# Nanobody design against a nuclear transport factor 2 family protein

Target, from Gammaproteobacteria: MKNKLLKIPVALGLALALSACGGPAEPEQTLEERVMARWQHMIERDFEAAWEYYTPGFQQTTPREDFADDMGRRPIRWQSSNLIRSECEKESCSVWVEVEYQPVGAPGPLREMRPVRINEERWLQIEGQWWFSPT

Starting nanobody, numbered sequentially along the chain: QVQLQESGGGLVQPGGSLRLSCAASGRTSGILIMSWFRQAPGKEREFVAVANWSTGSTFYADSVQGRFTVSRDDAKNTVYLQMNSLKPEDTAVYYCAIIYLGEDDFLVLYWGQGTQVTVSA

Co-folded model of the target and the binder:
């Protein structure tokens, strides 16, 4: 706790406030913030943290440790991400994210390539919070 | 799945040119990288050239730099290898290879069946 005082002046309550309120007085994170936070966790290979952004229904059927094992076995590295756009209808949004990959499982020179792909994601607002809904 | 069909190989004189094609069909939306490898008799398969399908960047083995050019036709899901100033040491079976990334972020490497290039007098 003391170690992060200077880095995040308001951060002491940020993550805890997301979980501490009996219902959100205001959203603590926007859709865009949560979309990009999940990708940052994937890029950092913090898959247990990334799991926290998935819908409660997904979490109930996919244990955190099983998710992290699955993501860790994939022969790729997520290198960077860029939010392209979002389109929302009420409590459901489609989000397009450009992701840069490293294909670490590929033969020699191909591993040095950095292809990009636009990923279409579905995000649902459930009780005032945005959640990633994988298909 | 993705199917790959190479074509354009054949017999050519030293100093001649050939154009190889690799056409992809099937679930092509997951193709990120298309590349060329070759294998001469009694030798290991070696890298020739690669195109990053998503960015358009290319990279070549030193032995072919300046003589070979990769290009693509997005409408046909086809990559080309233009081979100029061919030498006898370019004689090999040429293979198309792709890196495919599914919607589940699982990477697969697909190989074509190959096309023979023979450079001799």
């Amino acid at each position: 706790m003391k170690n992060k005082l200077l880095k995040i002046p308001v951060a002491l309550g940020l993550a805890l406030a997301l979980s501490a309120c009996g219902g959100p007085a205001e959203p603590e994170q926007t859709l865009e913030e949560r979309v990009m936070a999940r990708w940052q966790h994937m890029i950092e290979r913090d898959f247990e943290a990334a799991w926290e952004y998935y819908t409660p229904g997904f979490q109930q059927t996919t244990p955190r440790e099983d998710f992290a094992d699955d993501m860790g076995r994939r022969p790729i590295r997520w290198q960077s991400s860029n939010l392209i756009r979002s389109e929302c209808e009420k409590e459901s949004c489609s989000v397009w994210v450009e992701v840069e990959y490293q294909p670490v499982g590929a033969p020699g020179p191909l591993r040095e390539m950095r292809p990009v792909r636009i990923n279409e994601e579905r995000w649902l607002q459930i009780e005032g919070q945005w959640w990633f809904s994988p298909t | 799945q993705v199917q790959l069909q190479e074509s354009g190989g054949g017999l050519v004189q030293p100093g001649g040119s050939l154009r190889l094609s690799c056409a992809a069909s099937g679930r092509t939306s997951g193709i990120l990288i298309m590349s060329w490898f070759r294998q001469a008799p009694g030798k290991e398969r070696e890298f020739v050239a690669v195109a990053n399908w998503s960015t358009g960047s290319t990279f070549y083995a030193d032995s072919v730099q300046g003589r070979f050019t990769v290009s693509r036709d997005d409408a046909k899901n086809t990559v080309y290898l233009q081979m100029n100033s061919l030498k006898p040491e370019d004689t090999a079976v040429y293979y198309c290879a792709i890196i495919y990334l599914g919607e589940d972020d699982f990477l697969v490497l697909y190989w074509g069946q190959g096309t023979q290039v023979t450079v001799s007098a």

Structures and outcomes alike are computed predictions, with no lab measurement behind them.

## Candidate 1: L32I, G102R

Following L32I and G102R, the nanobody is predicted to bind more strongly, and this candidate becomes the incumbent. In CDR1, I32 rests on target P115 as leucine did. In CDR3, R102 keeps glycine's backbone hydrogen bond to target R117. Nearby, binder D105 and F106 gain contacts with target W78 and P75, while I99 and L101 each lose one. CDR3 may be settling differently, but neither mutation can be credited alone.

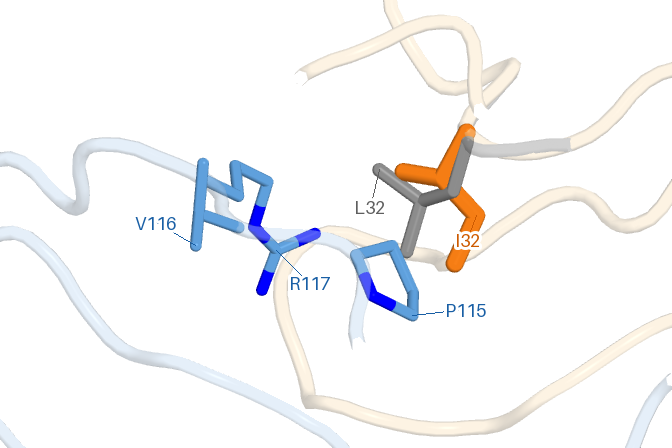
L32I beside target P115, V116 and R117, with the old side chain gray, the new one orange and target residues blue. These views use one predicted model apiece and draw its polar contacts as dashes; the text goes by what most predictions agree on, which may be fewer bonds.

## Candidate 2: I33P, F59E

For the I33P, F59E variant, we'd expect binding to be far weaker than the incumbent's. No reliable bound structure emerges. I33 in CDR1 had covered target M113 and P115, whereas F59 in CDR2 had no consistent contact. Proline could distort CDR1, or glutamate could sit poorly near a nonpolar surface.

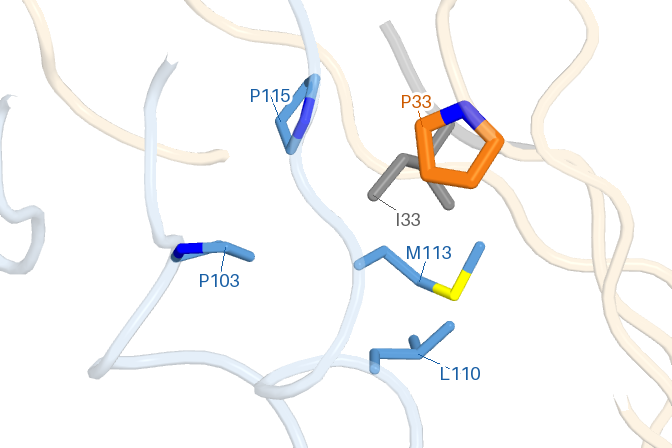
I33P with target P103, L110, M113 and P115.

## Candidate 3: F106W

With F106W in place, predicted binding is stronger, and the mutation is carried forward. Phenylalanine at this CDR3 position lay against target R74 and P75. Tryptophan keeps both and reaches R73, probably because its larger ring offers more surface to the arginine side chains. Binder I33 also gains target L110, and I99 regains target A106.

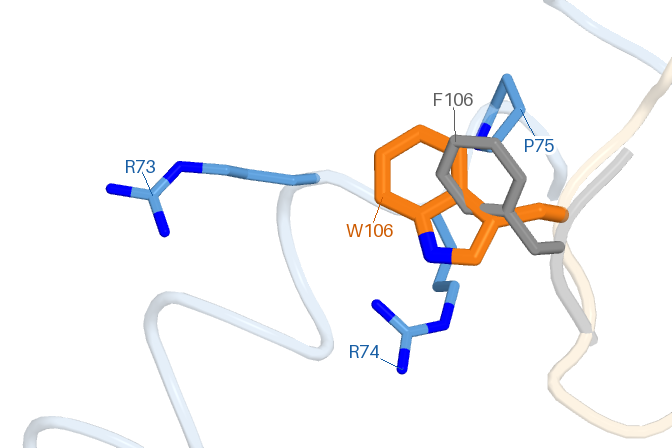
F106W with target R73, R74 and P75.

## Candidate 4: I33V, W106G

For this binder, I33V with W106G is predicted to hinder binding severely. I33 spanned target L110, M113 and P115, but the shorter valine reaches only P115. Glycine gives up the tryptophan's hold on target R73 to P75 and merely grazes R74. Both mutations strip away contact surface, so either could explain the drop.

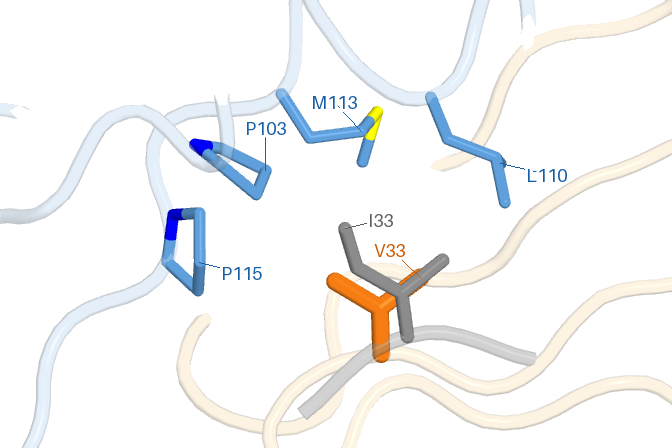
I33V with target P103, L110, M113 and P115.

## Candidate 5: I99L

Following I99L, the nanobody is expected to bind about as strongly as before, and the incumbent stays. Leucine keeps this CDR3 position's contacts with target A106 and L110 and adds P103. However, binder I33 and S35 both lose target L110, so the gain and losses may cancel.

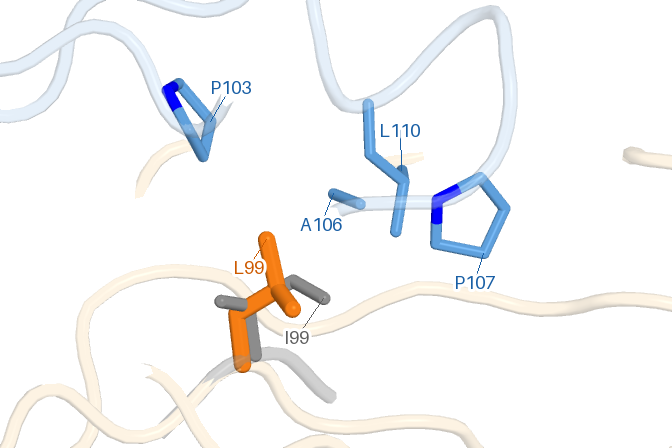
I99L with target P103, A106, P107 and L110.

## Candidate 6: S54I, W106E

For the S54I, W106E variant, we'd expect much weaker binding than the incumbent's. S54 in CDR2 hydrogen-bonded to the backbone of target V116, which isoleucine's side chain cannot do, and neighboring N52 loses target M113 and P115. E106 forms a salt bridge with target R74, but it gives up the ring's broad contact and sits near the like-charged target D70.

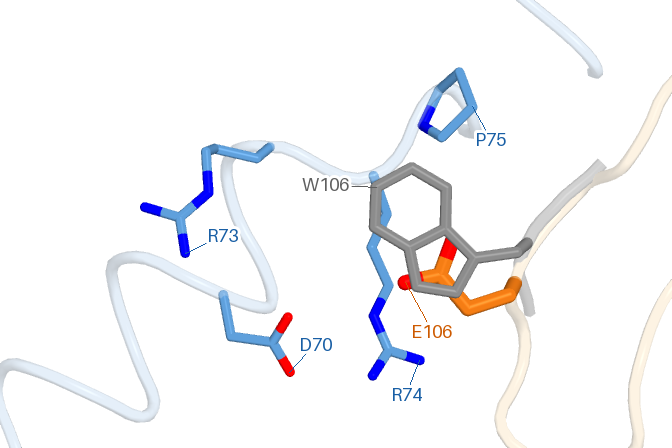
W106E with target D70, R73, R74 and P75.

## Candidate 7: S54I, L107G

With S54I and L107G in place, predicted binding is far weaker than for the incumbent, and the nanobody's placement is uncertain. The hydroxyl that bonded to target V116 is again missing. So is the CDR3 leucine that nestled among target P75, I76, P103 and G105, where glycine would likely leave a gap and loosen the loop.

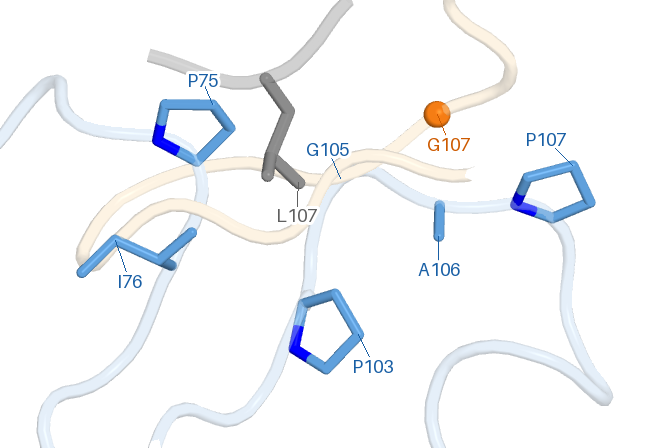
L107G, laid onto the earlier design's pose, with target P75, I76, P103, G105, A106 and P107.

## Candidate 8: V50F, S57F

For this binder, the CDR2 pair V50F and S57F is predicted to hinder binding greatly. F50 meets target L110 and M113, just as valine did, while F57 lacks even serine's light touch on M113. Binder I33, F37 and N52 lose target L110, P107 and M113, respectively. The added bulk may be pushing these neighbors off the surface.

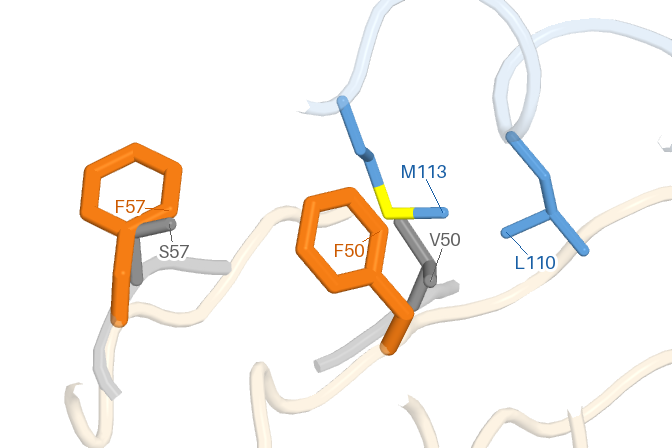
V50F and S57F with target L110 and M113.

## Candidate 9: I32L, I99L, D105Y, W106R

Following I32L, I99L, D105Y and W106R, the nanobody is predicted to bind far more weakly. D105 in CDR3 hydrogen-bonded to target W78 and Y101 and formed a salt bridge with R117. Tyrosine loses all of these, lying against target R74 and I76 instead. R106 only brushes target R74 and brings positive charge to an arginine-rich patch. L32 adds target R117, and L99 trades target L110 for P103. Since L32 restores a starting residue and I99L was neutral alone, positions 105 and 106 are the likelier causes.

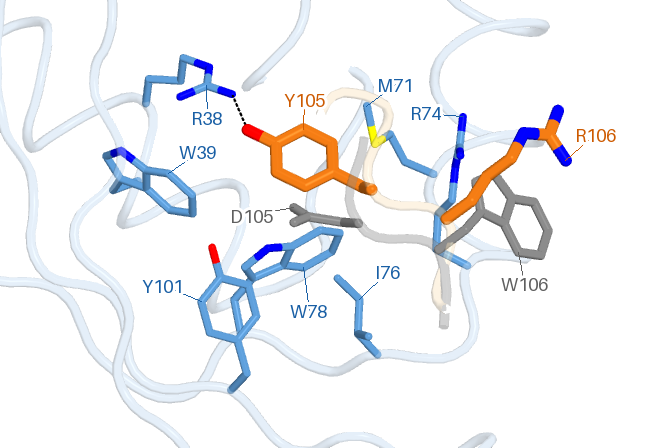
D105Y and W106R with target residues including R74, I76, W78 and Y101.

## Candidate 10: E103Q, D105W

For the E103Q, D105W variant, we'd expect binding to fall well below the incumbent's. The complex cannot be modelled reliably. Binder E103 had only skimmed target R117, whereas D105 engaged W78, Y101 and R117. Both CDR3 mutations remove negative charge, and tryptophan probably cannot fit the aspartate's polar site.

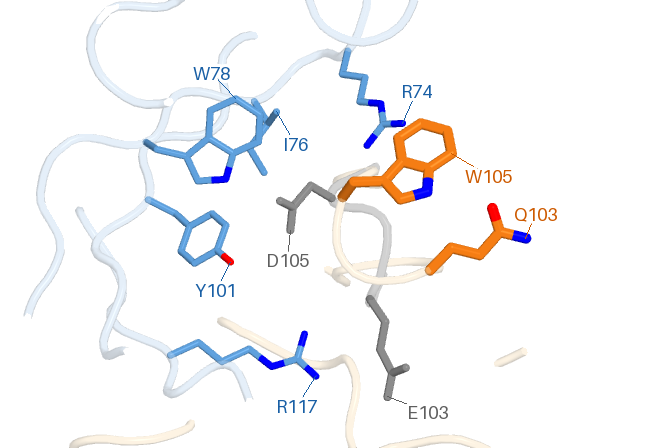
D105W and E103Q with target R74, I76, W78, Y101 and R117.

## Candidate 11: S54L, F59Y, L101K, W106P

With S54L, F59Y, L101K and W106P in place, predicted binding is much weaker than for the incumbent, with no dependable bound arrangement. F59 had little contact to lose, but the serine that bonded to target V116 and the ring covering target R73 to P75 are gone. Lysine also puts positive charge where CDR3's L101 lay against target Y101 and R117. Any of these could contribute.

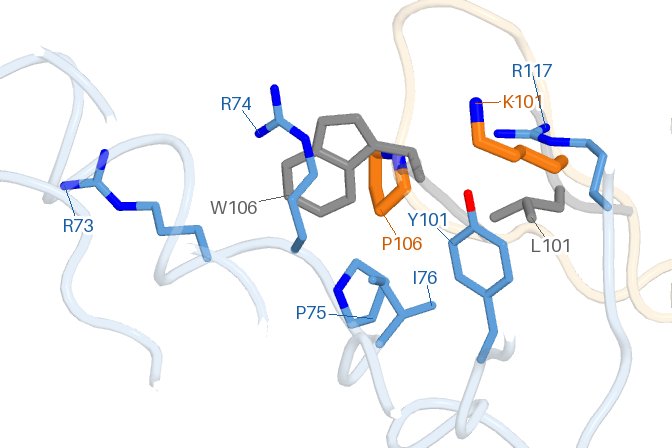
L101K and W106P, laid onto the earlier design's pose, with target R73, R74, P75, I76, Y101 and R117.

## Candidate 12: I33L, S57E, F59L, I99L

For this binder, the combination of I33L, S57E, F59L and I99L is predicted to help binding, and it becomes the incumbent. L33 retains target L110, M113 and P115. In CDR2, where S57 and F59 only grazed target M113, E57 now lies against it and L59 covers both M113 and P109. L99 swaps target L110 for P103, and binder S35 also loses L110. Fuller coverage by CDR2 is a plausible explanation, though neither mutation there is tested alone.

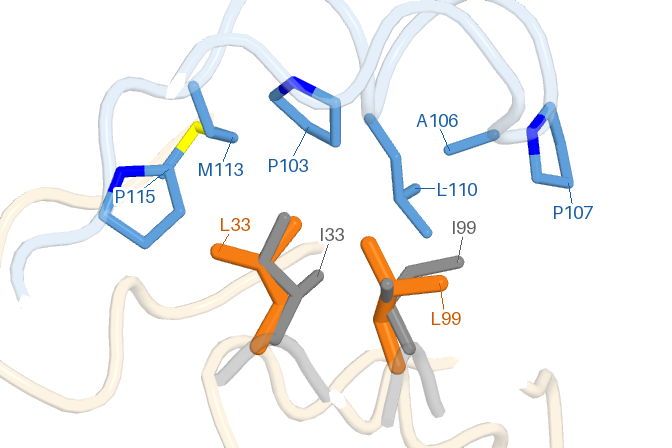
I33L and I99L with target P103, A106, P107, L110, M113 and P115.

## Candidate 13: D105V

Following D105V, the nanobody is predicted to bind far more weakly. Valine touches only target R74, losing the hydrogen bonds to W78 and Y101 and the salt bridge with R117. Binder R102 loses its backbone bond to target R117, and W106 slips off target R73 and R74. A new hydrogen bond from binder D104 to target Y101 does not appear to compensate. This single mutation suggests that the aspartate both grips the target and positions the surrounding loop.

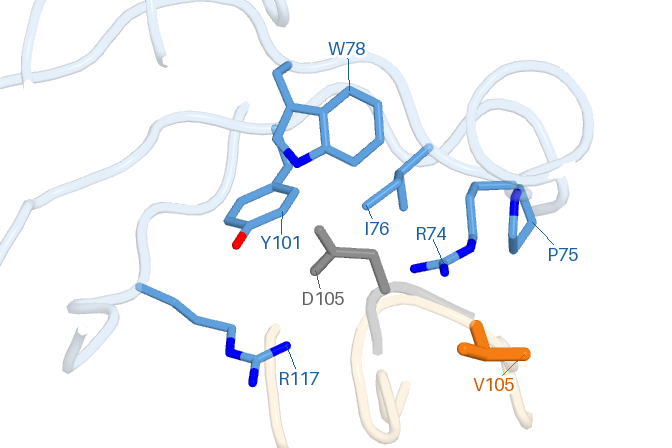
D105V with target R74, P75, I76, W78, Y101 and R117.

## Candidate 14: L99G, L107V

For the L99G, L107V variant, we'd expect much weaker binding than the incumbent's. Glycine abandons target P103 and A106, while valine keeps target I76 and P103 but falls short of P75 and G105. Binder D105 and W106 each lose a contact too, suggesting that the leucines help seat CDR3.

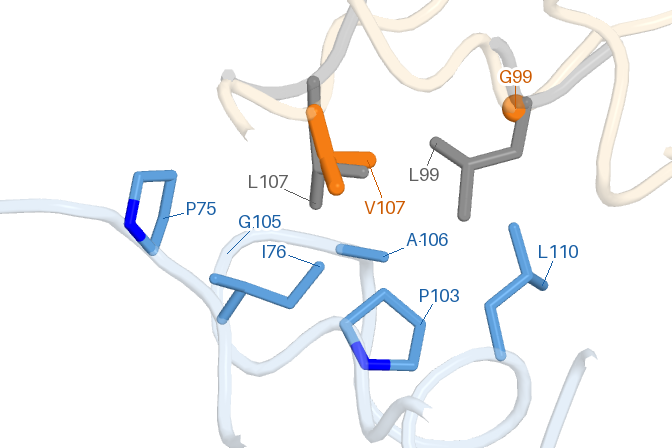
L107V and L99G with target P75, I76, P103, G105, A106 and L110.

## Candidate 15: S54L, T55I

With S54L and T55I in place, predicted binding is far weaker than for the incumbent. In CDR2, L54 spreads across target V116, R117 and I118, and I55 presses on V116, which threonine only brushed. Yet the serine's hydrogen bond is gone, and binder N52, L59 and L99 lose target P115, M113 and A106, respectively. The extra nonpolar contact apparently cannot offset these losses.

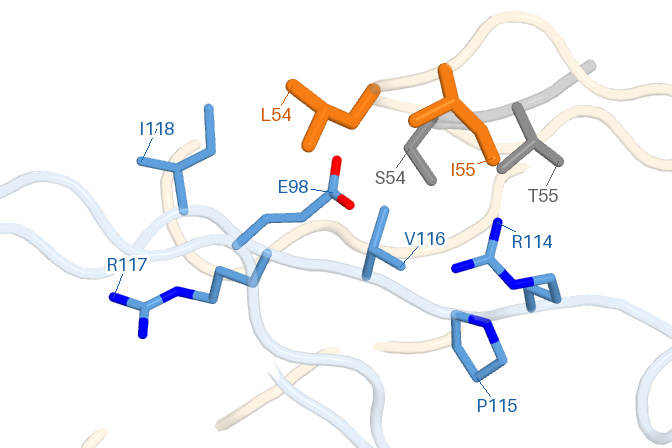
S54L and T55I with target E98, R114, P115, V116, R117 and I118.

## The best design

Candidate 12 is the best overall, with a confidently modelled interface and far stronger predicted binding than the start. It carries L32I, I33L, S57E, F59L, I99L, G102R and F106W.

Final sequence: QVQLQESGGGLVQPGGSLRLSCAASGRTSGIILMSWFRQAPGKEREFVAVANWSTGETLYADSVQGRFTVSRDDAKNTVYLQMNSLKPEDTAVYYCAILYLREDDWLVLYWGQGTQVTVSA

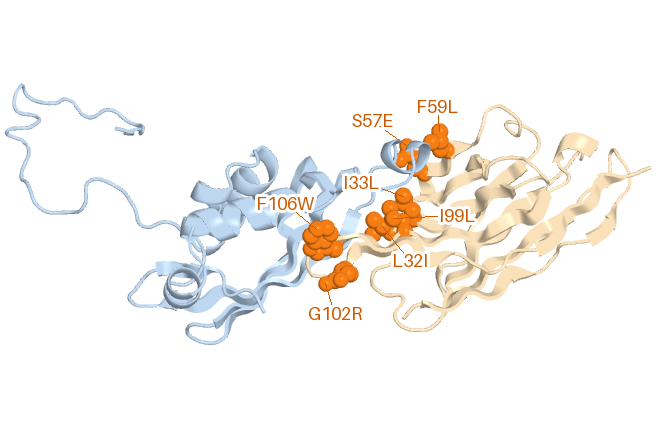
The final complex, with the target pale blue, the binder pale orange and side chains that differ from the start as orange spheres.

## What this target wants

In CDR3, the predictions favor aspartate at binder position 105, where it links target W78, Y101 and R117, and a large aromatic at 106, preferably tryptophan, over target R73 to P75. They favor leucine at 101 and 107, and leucine or isoleucine at 99, against the surface around target Y101 and P103. The backbone of binder 101, 102 and 104 adds hydrogen bonds to target R117 and R74.

Along target P109, L110, M113 and P115, the predictions favor medium-sized nonpolar side chains: isoleucine or leucine at binder 32 and 33, valine at 50 and leucine at 59, supported by E57 and framework F37 and F47. Binder N52 and S54 supply small polar groups for the target backbone at R114 and V116.

The clearest thing to avoid is replacing D105. The predictions also disfavor large nonpolar residues at 54, aromatic bulk at 50 and 57, shorter side chains at 33, 99 and 107, and glycine, proline or charge at 106. Those warnings are less certain, because each comes from mutations made in combination.